The surface that the binder covered on its target, a DUF3916 domain-containing protein from Bacillaceae, was a patchwork of loops, strands and helices in which aromatic rings lay among acidic side chains. The binder was a helical minibinder of 94 residues. All structures and outcomes described here were predicted by computation, and none was measured.

Target sequence: MNLLILPKGITGFVDNMEEKIDGQLFKKNCFDVMREVKGEVLKWEGPLYPYNYFKVHIRLKGELFYILLNEYYPYLAFVNKWEENVIEFTDLPALTKGFTEYYSILTKKELDLPFSNKGHDLEKVELKQAAYWQPRSIGEVIFNCWD

Starting binder sequence: SDEEARRRFEALREIYRPFKKPLKQEIRKLAAGEEPLRSREEIEELIRRTREVVRRLRRRARRGGFPRELRRLLYAMADVLERLADYLDRLINQ

Predicted starting complex, target first:
């Protein structure tokens, strides 16, 4: 059994995290990868309150997708439908090679696994938020807009 | 003072928080094709009250004398609530 263990602070609710993802490097990497695969970056957004992730809107072979990257950990996901509280994760093999050097790419299968309050390295404050918001999946914890 | 501004900000955040969770709960149900938790009339009232909170947050952000950082957060809270209300409105009218 291959379990993803969520690390301390991934939710965005731990104050004074020592490190954050380098957003400018991520932006550069997004444009470089999209150029290589002949896609387009439509919009790049850094993490804005209350989101704990970067969100990049892209076009690839005439279809629209998003790339999400957690603010604190290099956990990257592909999305085919993003709405305020509904994220549909997908896999984009064409983009995997370009991003895997820098980021840990999470699959739809991993992201859709049920979330449990047990077995993770989350802080007490993070577990309290999870109890309130009741995320159903690992992906909803890694990429959230809690407050 | 900075302490007073933070206290006033926190009071507004307490107005914001109770609306966010019910909106998200109903959106999750309807987006998945499931029965909503509330009746149509209750959801319509939730939307109307949410839009009132949005107007109040924006008015207070504009007129409340908040430091720039807190003012930006108030606008962000209003924007999130507005998007949630608008999305829920679309879902119940499909």
């Amino acid at each position: 059994m291959n379990l993803l263990i969520l690390p301390k602070g991934i939710t965005g609710f731990v104050d004074n995290m020592e490190e954050k993802i380098d957003g400018q490097l991520f932006k550069k990497n997004c444009f470089d990868v999209m150029r290589e695969v002949k896609g387009e970056v439509l919009k790049w957004e850094g993490p804005l309150y209350p989101y704990n992730y970067f969100k990049v809107h892209i076009r690839l072979k005439g279809e629209l997708f998003y790339i999400l990257l957690n603010e604190y950990y290099p956990y990257l996901a592909f999305v085919n439908k993003w709405e305020e509280n509904v994220i549909e994760f997908t896999d984009l093999p064409a983009l995997t090679k370009g991003f895997t050097e820098y980021y840990s790419i999470l699959t739809k299968k991993e992201l859709d696994l049920p979330f449990s309050n047990k077995g993770h390295d989350l802080e007490k404050v993070e577990l309290k938020q999870a109890a309130y918001w009741q995320p159903r999946s690992i992906g909803e914890v890694i990429f959230n807009c809690w407050d | 003072s900075d302490e007073e501004a933070r206290r006033r900000f926190e009071a507004l955040r307490e107005i914001y928080r109770p609306f966010k969770k019910p909106l998200k709960q109903e959106i999750r149900k309807l987006a998945a094709g499931e029965e909503p938790l509330r009746s149509r009339e209750e959801i319509e009232e939730l939307i109307r009250r949410t839009r009132e909170v949005v107007r109040r947050l924006r008015r207070r952000a504009r007129r409340g004398g908040f430091p720039r950082e807190l003012r930006r957060l108030l606008y962000a809270m209003a924007d999130v609530l507005e998007r949630l209300a608008d999305y829920l409105d679309r879902l119940i009218n499909q």

The binder's first helix ran past the target's Tyr132, Trp133 and Asn85, reaching Arg136 and Glu140 at one end and Cys145 and Asp147 at the other. Its third helix covered the target's Tyr49, Pro50, Glu83 and Glu84. Each variant carried one change and was compared with the current lead, the best design up to that point.

The K21F change, in the first helix, helped predicted binding. Lys21 had rested against the target's Tyr132 and donated a hydrogen bond to its backbone. Phenylalanine gave up that bond but lay against both Tyr132 and Trp133. Nearby, the target's Asp147 traded a salt bridge with the binder's Arg13 for one with Lys20, and gained a hydrogen bond from Tyr16. Either the wider aromatic contact or this rearrangement may have been responsible. The variant became the current lead.

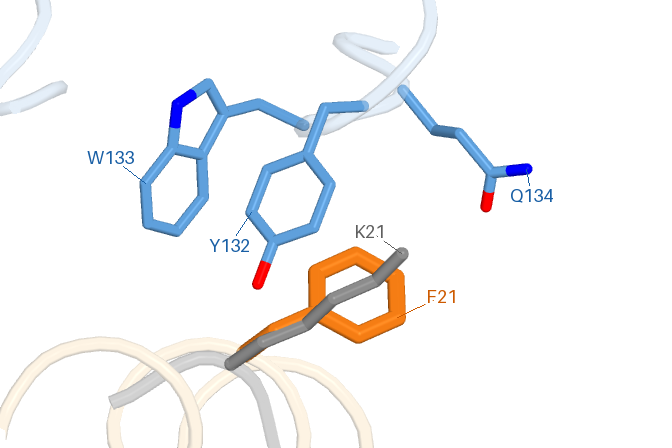
K21F, with the old side chain in gray, the new one in orange, and the target's Tyr132, Trp133 and Gln134 in blue. Throughout, dashed lines are the polar contacts of just the one model drawn; the text counts only contacts that most of the models share.

L84F, in the third helix, appeared inconsequential for modelled binding. The binder's Leu84 had leaned on the target's Glu84, and the larger ring reached Asn85 as well. Meanwhile the binder's Tyr16 let go of the target's Asp147, and Arg13 settled against it. Gains and losses may have cancelled, and leucine was retained.

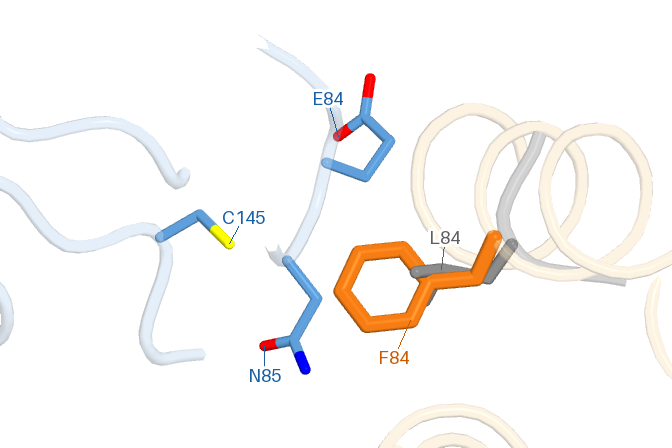
L84F beside the target's Glu84, Asn85 and Cys145.

After M77Y, the binder was expected to bind far more loosely. Met77, on the third helix, had nestled against the target's Tyr49, whereas the tyrosine variant could not be placed reliably on the target. Methionine can bend to follow an aromatic face, and a rigid, bulkier ring plausibly could not fit the same space. The change was dropped.

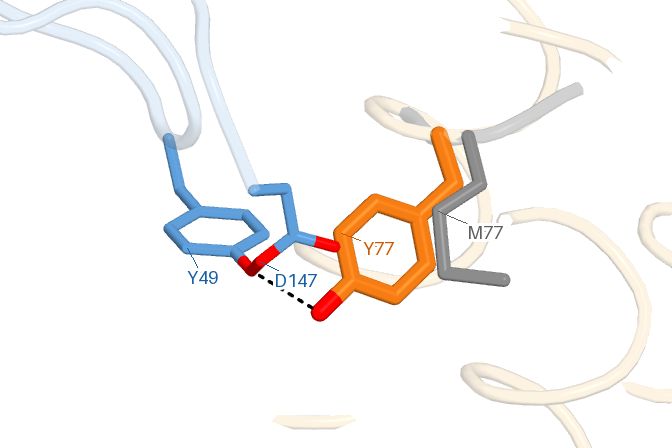
M77Y with the target's Tyr49 and Asp147.

K24M was worth a look, because it improved predicted binding to the target. Like the lysine before it, this first-helix methionine lay against the target's Asn85 and Trp133 and hydrogen-bonded to Asn85 through its own backbone. The binder's Arg17 also gained packing and a backbone hydrogen bond with the target's Tyr132. The site probably used only the hydrocarbon stem of lysine, and methionine offered similar reach without a charge to strip of water. The change was carried forward.

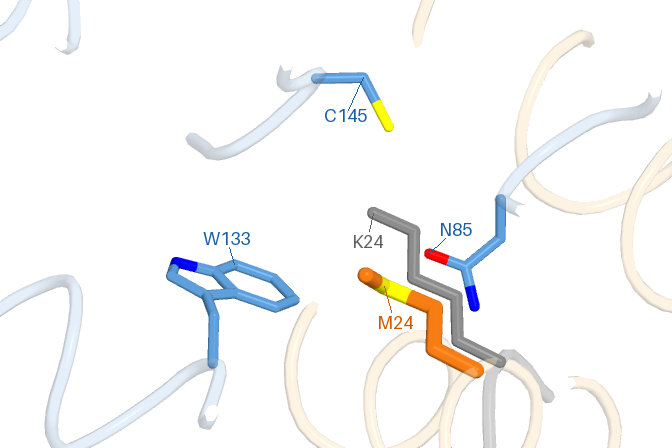
K24M among the target's Asn85, Trp133 and Cys145.

The E34W change hurt computed binding severely. Glu34 sat in the loop after the binder's first helix and had no persistent contact with the target in the current lead. With tryptophan there, no trustworthy bound arrangement emerged. The contacts did not explain the loss, although a large ring in place of an acid might have disturbed the loop or its electrostatic surroundings. Glutamate stayed.

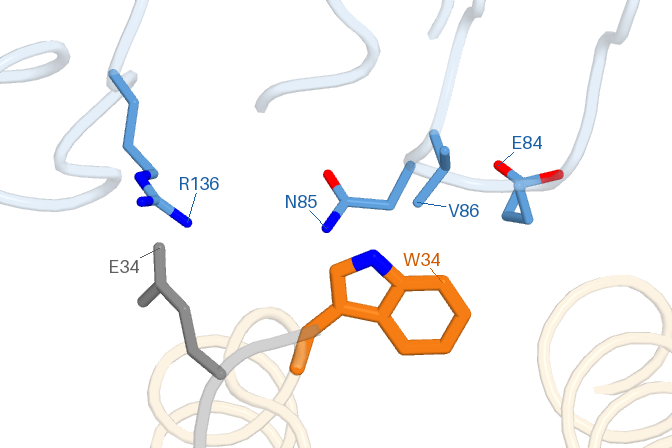
E34W, laid onto the earlier design's pose, with the target's Glu84, Asn85, Val86 and Arg136.

M24I appeared detrimental to predicted binding. Isoleucine still touched the target's Asn85 and Trp133, but the hydrogen bond from its backbone to Asn85 disappeared, as did the packing of the binder's Arg17 against the target's Tyr132. Lysine and methionine are both long and unbranched, while isoleucine is shorter and branches next to the backbone. Shape therefore seemed to matter alongside hydrophobicity, and Met24 was kept.

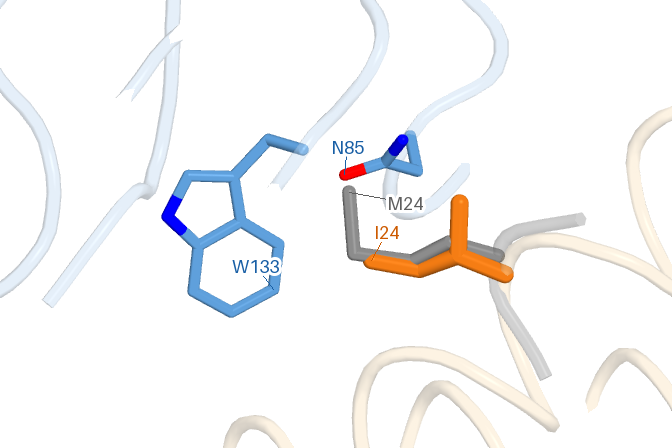
M24I next to the target's Asn85 and Trp133.

After R90K, the binder was predicted to bind much as before. Arg90, near the end of the third helix, had formed a salt bridge with the target's Glu83, and the shorter lysine found no lasting partner. The binder's Arg28 also lost a hydrogen bond to the backbone of the target's Trp133. The salt bridge apparently contributed little, as is common when water competes for an ion pair. The current lead kept its arginine.

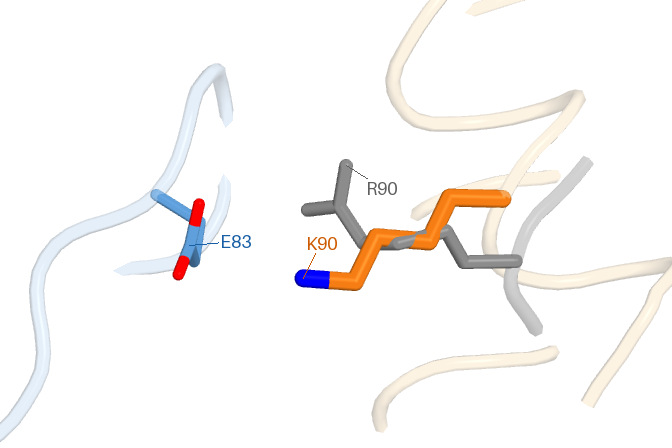
R90K and the target's Glu83.

L84F merited a second look, now in the presence of Met24, and again it did not move predicted binding. The ring once more added the target's Asn85 to the existing contact with Glu84, while the binder's Arg28 lost its hydrogen bond to the backbone of the target's Trp133. Extra nonpolar bulk seemed to be tolerated here without reward, and Leu84 remained.

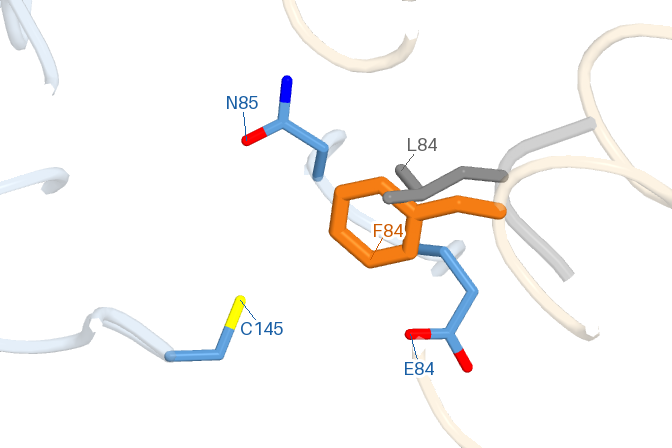
L84F in the Met24 background, with the target's Glu84, Asn85 and Cys145.

The I27Q change helped modelled binding. Ile27, on the first helix, had only grazed the target's Glu84, Asn85 and Val86, and glutamine made similarly faint contact with Asn85 and Val86. No new interaction accounted for the gain. One possibility was that a flexible, polar amide sat more comfortably than a branched hydrocarbon beside this largely polar stretch. The variant became the current lead.

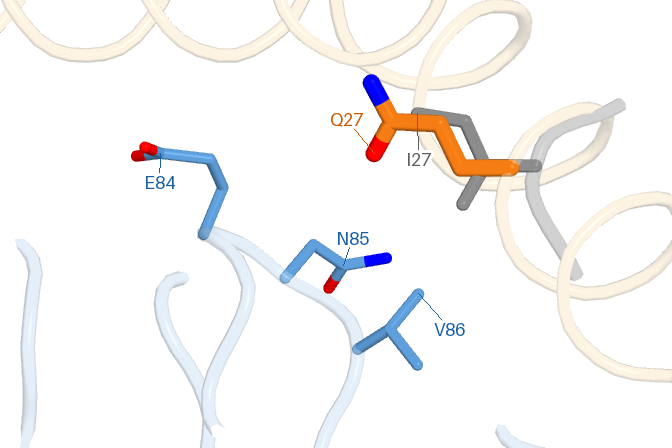
I27Q alongside the target's Glu84, Asn85 and Val86.

R28T appeared highly detrimental to predicted binding. From the first helix, Arg28 had formed a salt bridge with the target's Glu140 and a hydrogen bond to the backbone of Gln134. The threonine variant had no dependable position on the target. Short and uncharged, threonine presumably could replace neither interaction, and it is also a poorer helix former. Arginine was retained.

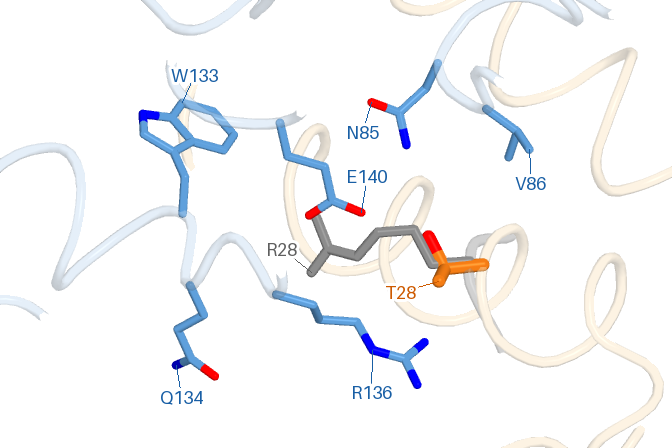
R28T, laid onto the earlier design's pose, with target residues including Trp133, Gln134, Arg136 and Glu140.

After F21K, which restored the starting residue, the binder was expected to bind tighter. Phe21 had spread over the target's Tyr132, Trp133 and Gln134. Lysine touched only Tyr132, but recovered the hydrogen bond to its backbone. The opposite change had been favored earlier, before Met24 and Gln27 were present, so the preference may have depended on these neighbors along the helix; the contacts alone did not explain the reversal. Lys21 was carried forward.

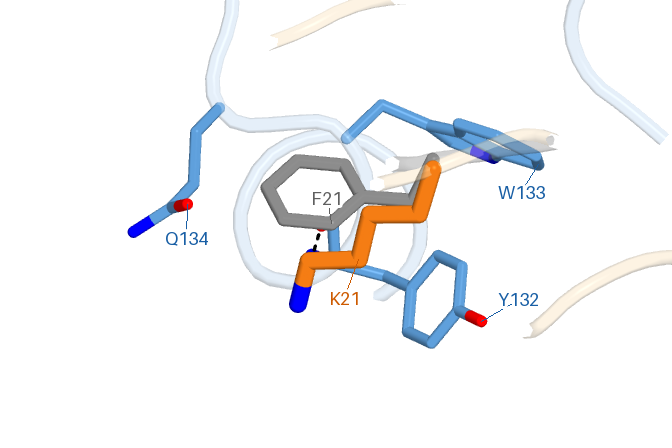
F21K with the target's Tyr132, Trp133 and Gln134.

K29R deserved a look, because it altered a contact without moving predicted binding. Lys29, late in the first helix, had held its positive charge close to the target's Arg136. Arginine merely brushed the same residue and carried the same charge, so any repulsion was probably little changed. The current lead stood.

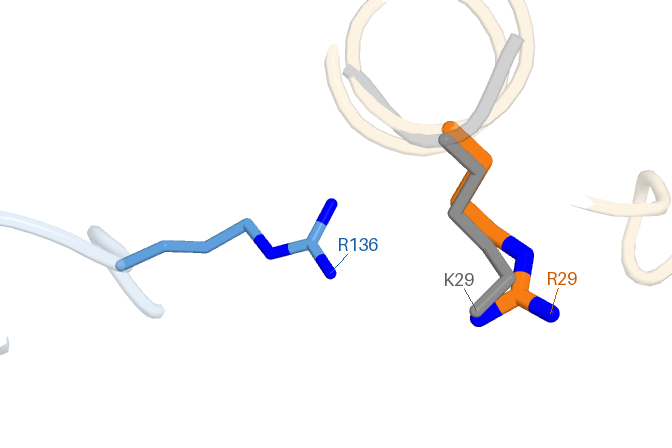
K29R near the target's Arg136.

The Y87Q change hurt computed binding badly. Tyr87, on the third helix, had lain across the target's Glu83 and Val86, whereas glutamine touched Glu84 instead. The surroundings shifted too: the binder's Val80 replaced Arg83 in packing against Glu84, Gln27 met Val86, and the backbone of Met24 hydrogen-bonded to Asn85. These additions apparently could not make up for a broad ring covering the target's strand residues, and tyrosine stayed.

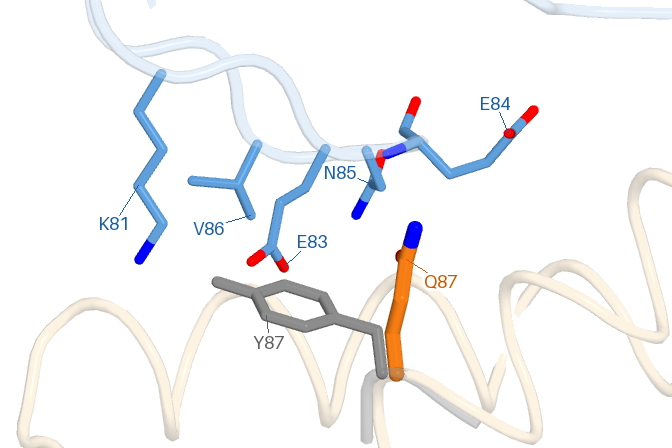
Y87Q with the target's Lys81, Glu83, Glu84, Asn85 and Val86.

K20Y appeared strongly detrimental to modelled binding. Lys20, on the first helix, had packed against the target's Trp133, donated a hydrogen bond to the backbone of Cys145 and paired with Asp147. With tyrosine, no credible complex was obtained. A slender chain tipped with positive charge seemed well matched to this aromatic and acidic site, where a neutral ring could supply no salt bridge. The change was discarded.

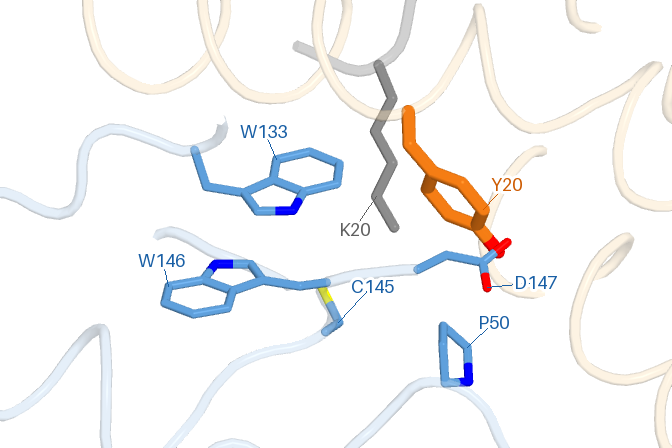
K20Y among the target's Pro50, Trp133, Cys145, Trp146 and Asp147.

After L84R, the binder was predicted to bind far more loosely. Arginine abandoned leucine's contact with the target's Glu84 for a hydrogen bond to the backbone of Cys145 and a salt bridge with Asp147. The binder's Lys20 gained contacts with Asp147, but Arg17 lost its hold on the target's Tyr132 and on the Asp147 backbone. The new cation probably crowded a site already served by basic side chains, at the further cost of nonpolar packing. Leucine was kept.

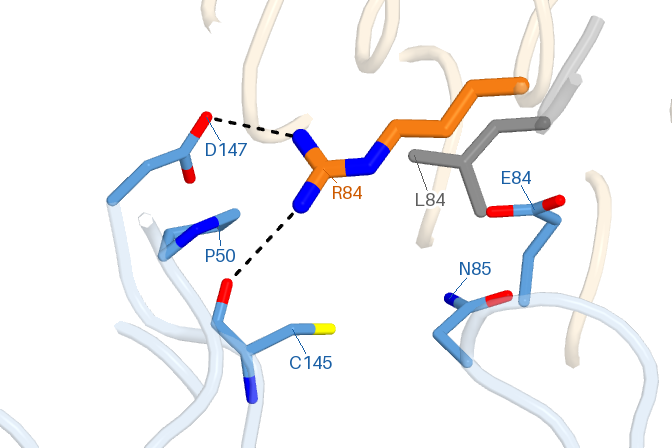
L84R with the target's Pro50, Glu84, Asn85, Cys145 and Asp147.

Q27F was worth a look, because it greatly impaired predicted binding to the target. Where glutamine had skimmed the surface, phenylalanine pressed on the target's Glu83 and Val86. The binder's Tyr87 lost Val86 and picked up Glu84, Val80 lost the target's Tyr51, and Arg17 gained a hydrogen bond to Gln129. The ring may have competed with Tyr87 for the same patch and displaced the third helix. Gln27 remained.

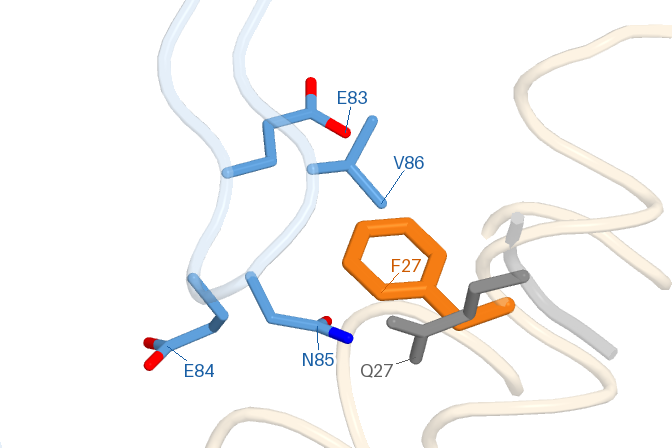
Q27F beside the target's Glu83, Glu84, Asn85 and Val86.

The best design overall was the one reached with F21K. It differed from the start only by K24M and I27Q, yet it was predicted to bind far better, and its interface was modelled with confidence.

Final binder sequence: SDEEARRRFEALREIYRPFKKPLMQEQRKLAAGEEPLRSREEIEELIRRTREVVRRLRRRARRGGFPRELRRLLYAMADVLERLADYLDRLINQ

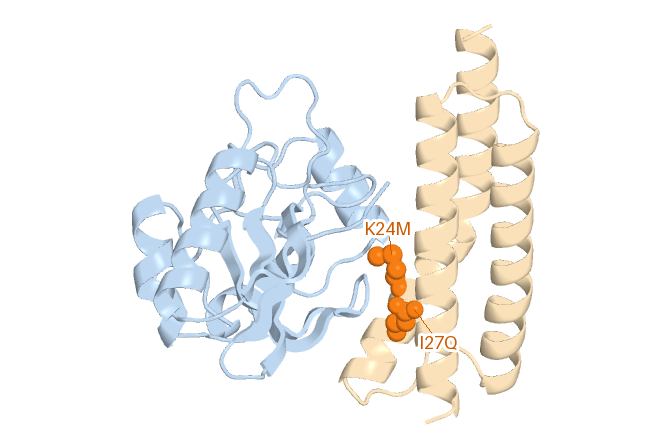
The whole final complex, with the target in pale blue, the binder in pale orange, and the side chains that differ from the start as orange spheres.

On the binder's first helix, the predictions favored long, flexible side chains. They called for lysine at position 20, against the target's Trp133, Cys145 and Asp147, and arginine at 28, reaching Glu140 and the nearby backbone. Between these, position 24 did best with unbranched, uncharged methionine against Asn85 and Trp133, and position 27 with a polar glutamine making only light contact. Position 21, facing the target's Tyr132, seemed to depend on context, with lysine preferred in the final setting. On the third helix, the predictions favored pliable methionine at 77 against Tyr49, a nonpolar residue at 84 against Glu84, and tyrosine's ring at 87 over Glu83 and Val86. Exchanging lysine and arginine at 29 or 90 mattered little.

The predictions disfavored aromatic rings at binder positions 20, 27 and 77, short branched residues at 24 and 28, a positive charge at 84, and loss of the ring at 87. They also argued against tryptophan in place of the loop residue Glu34, which in the final complex formed a salt bridge with the target's Arg136. Added contacts were no guarantee of better predicted binding on this surface, particularly when they displaced those of a neighboring side chain.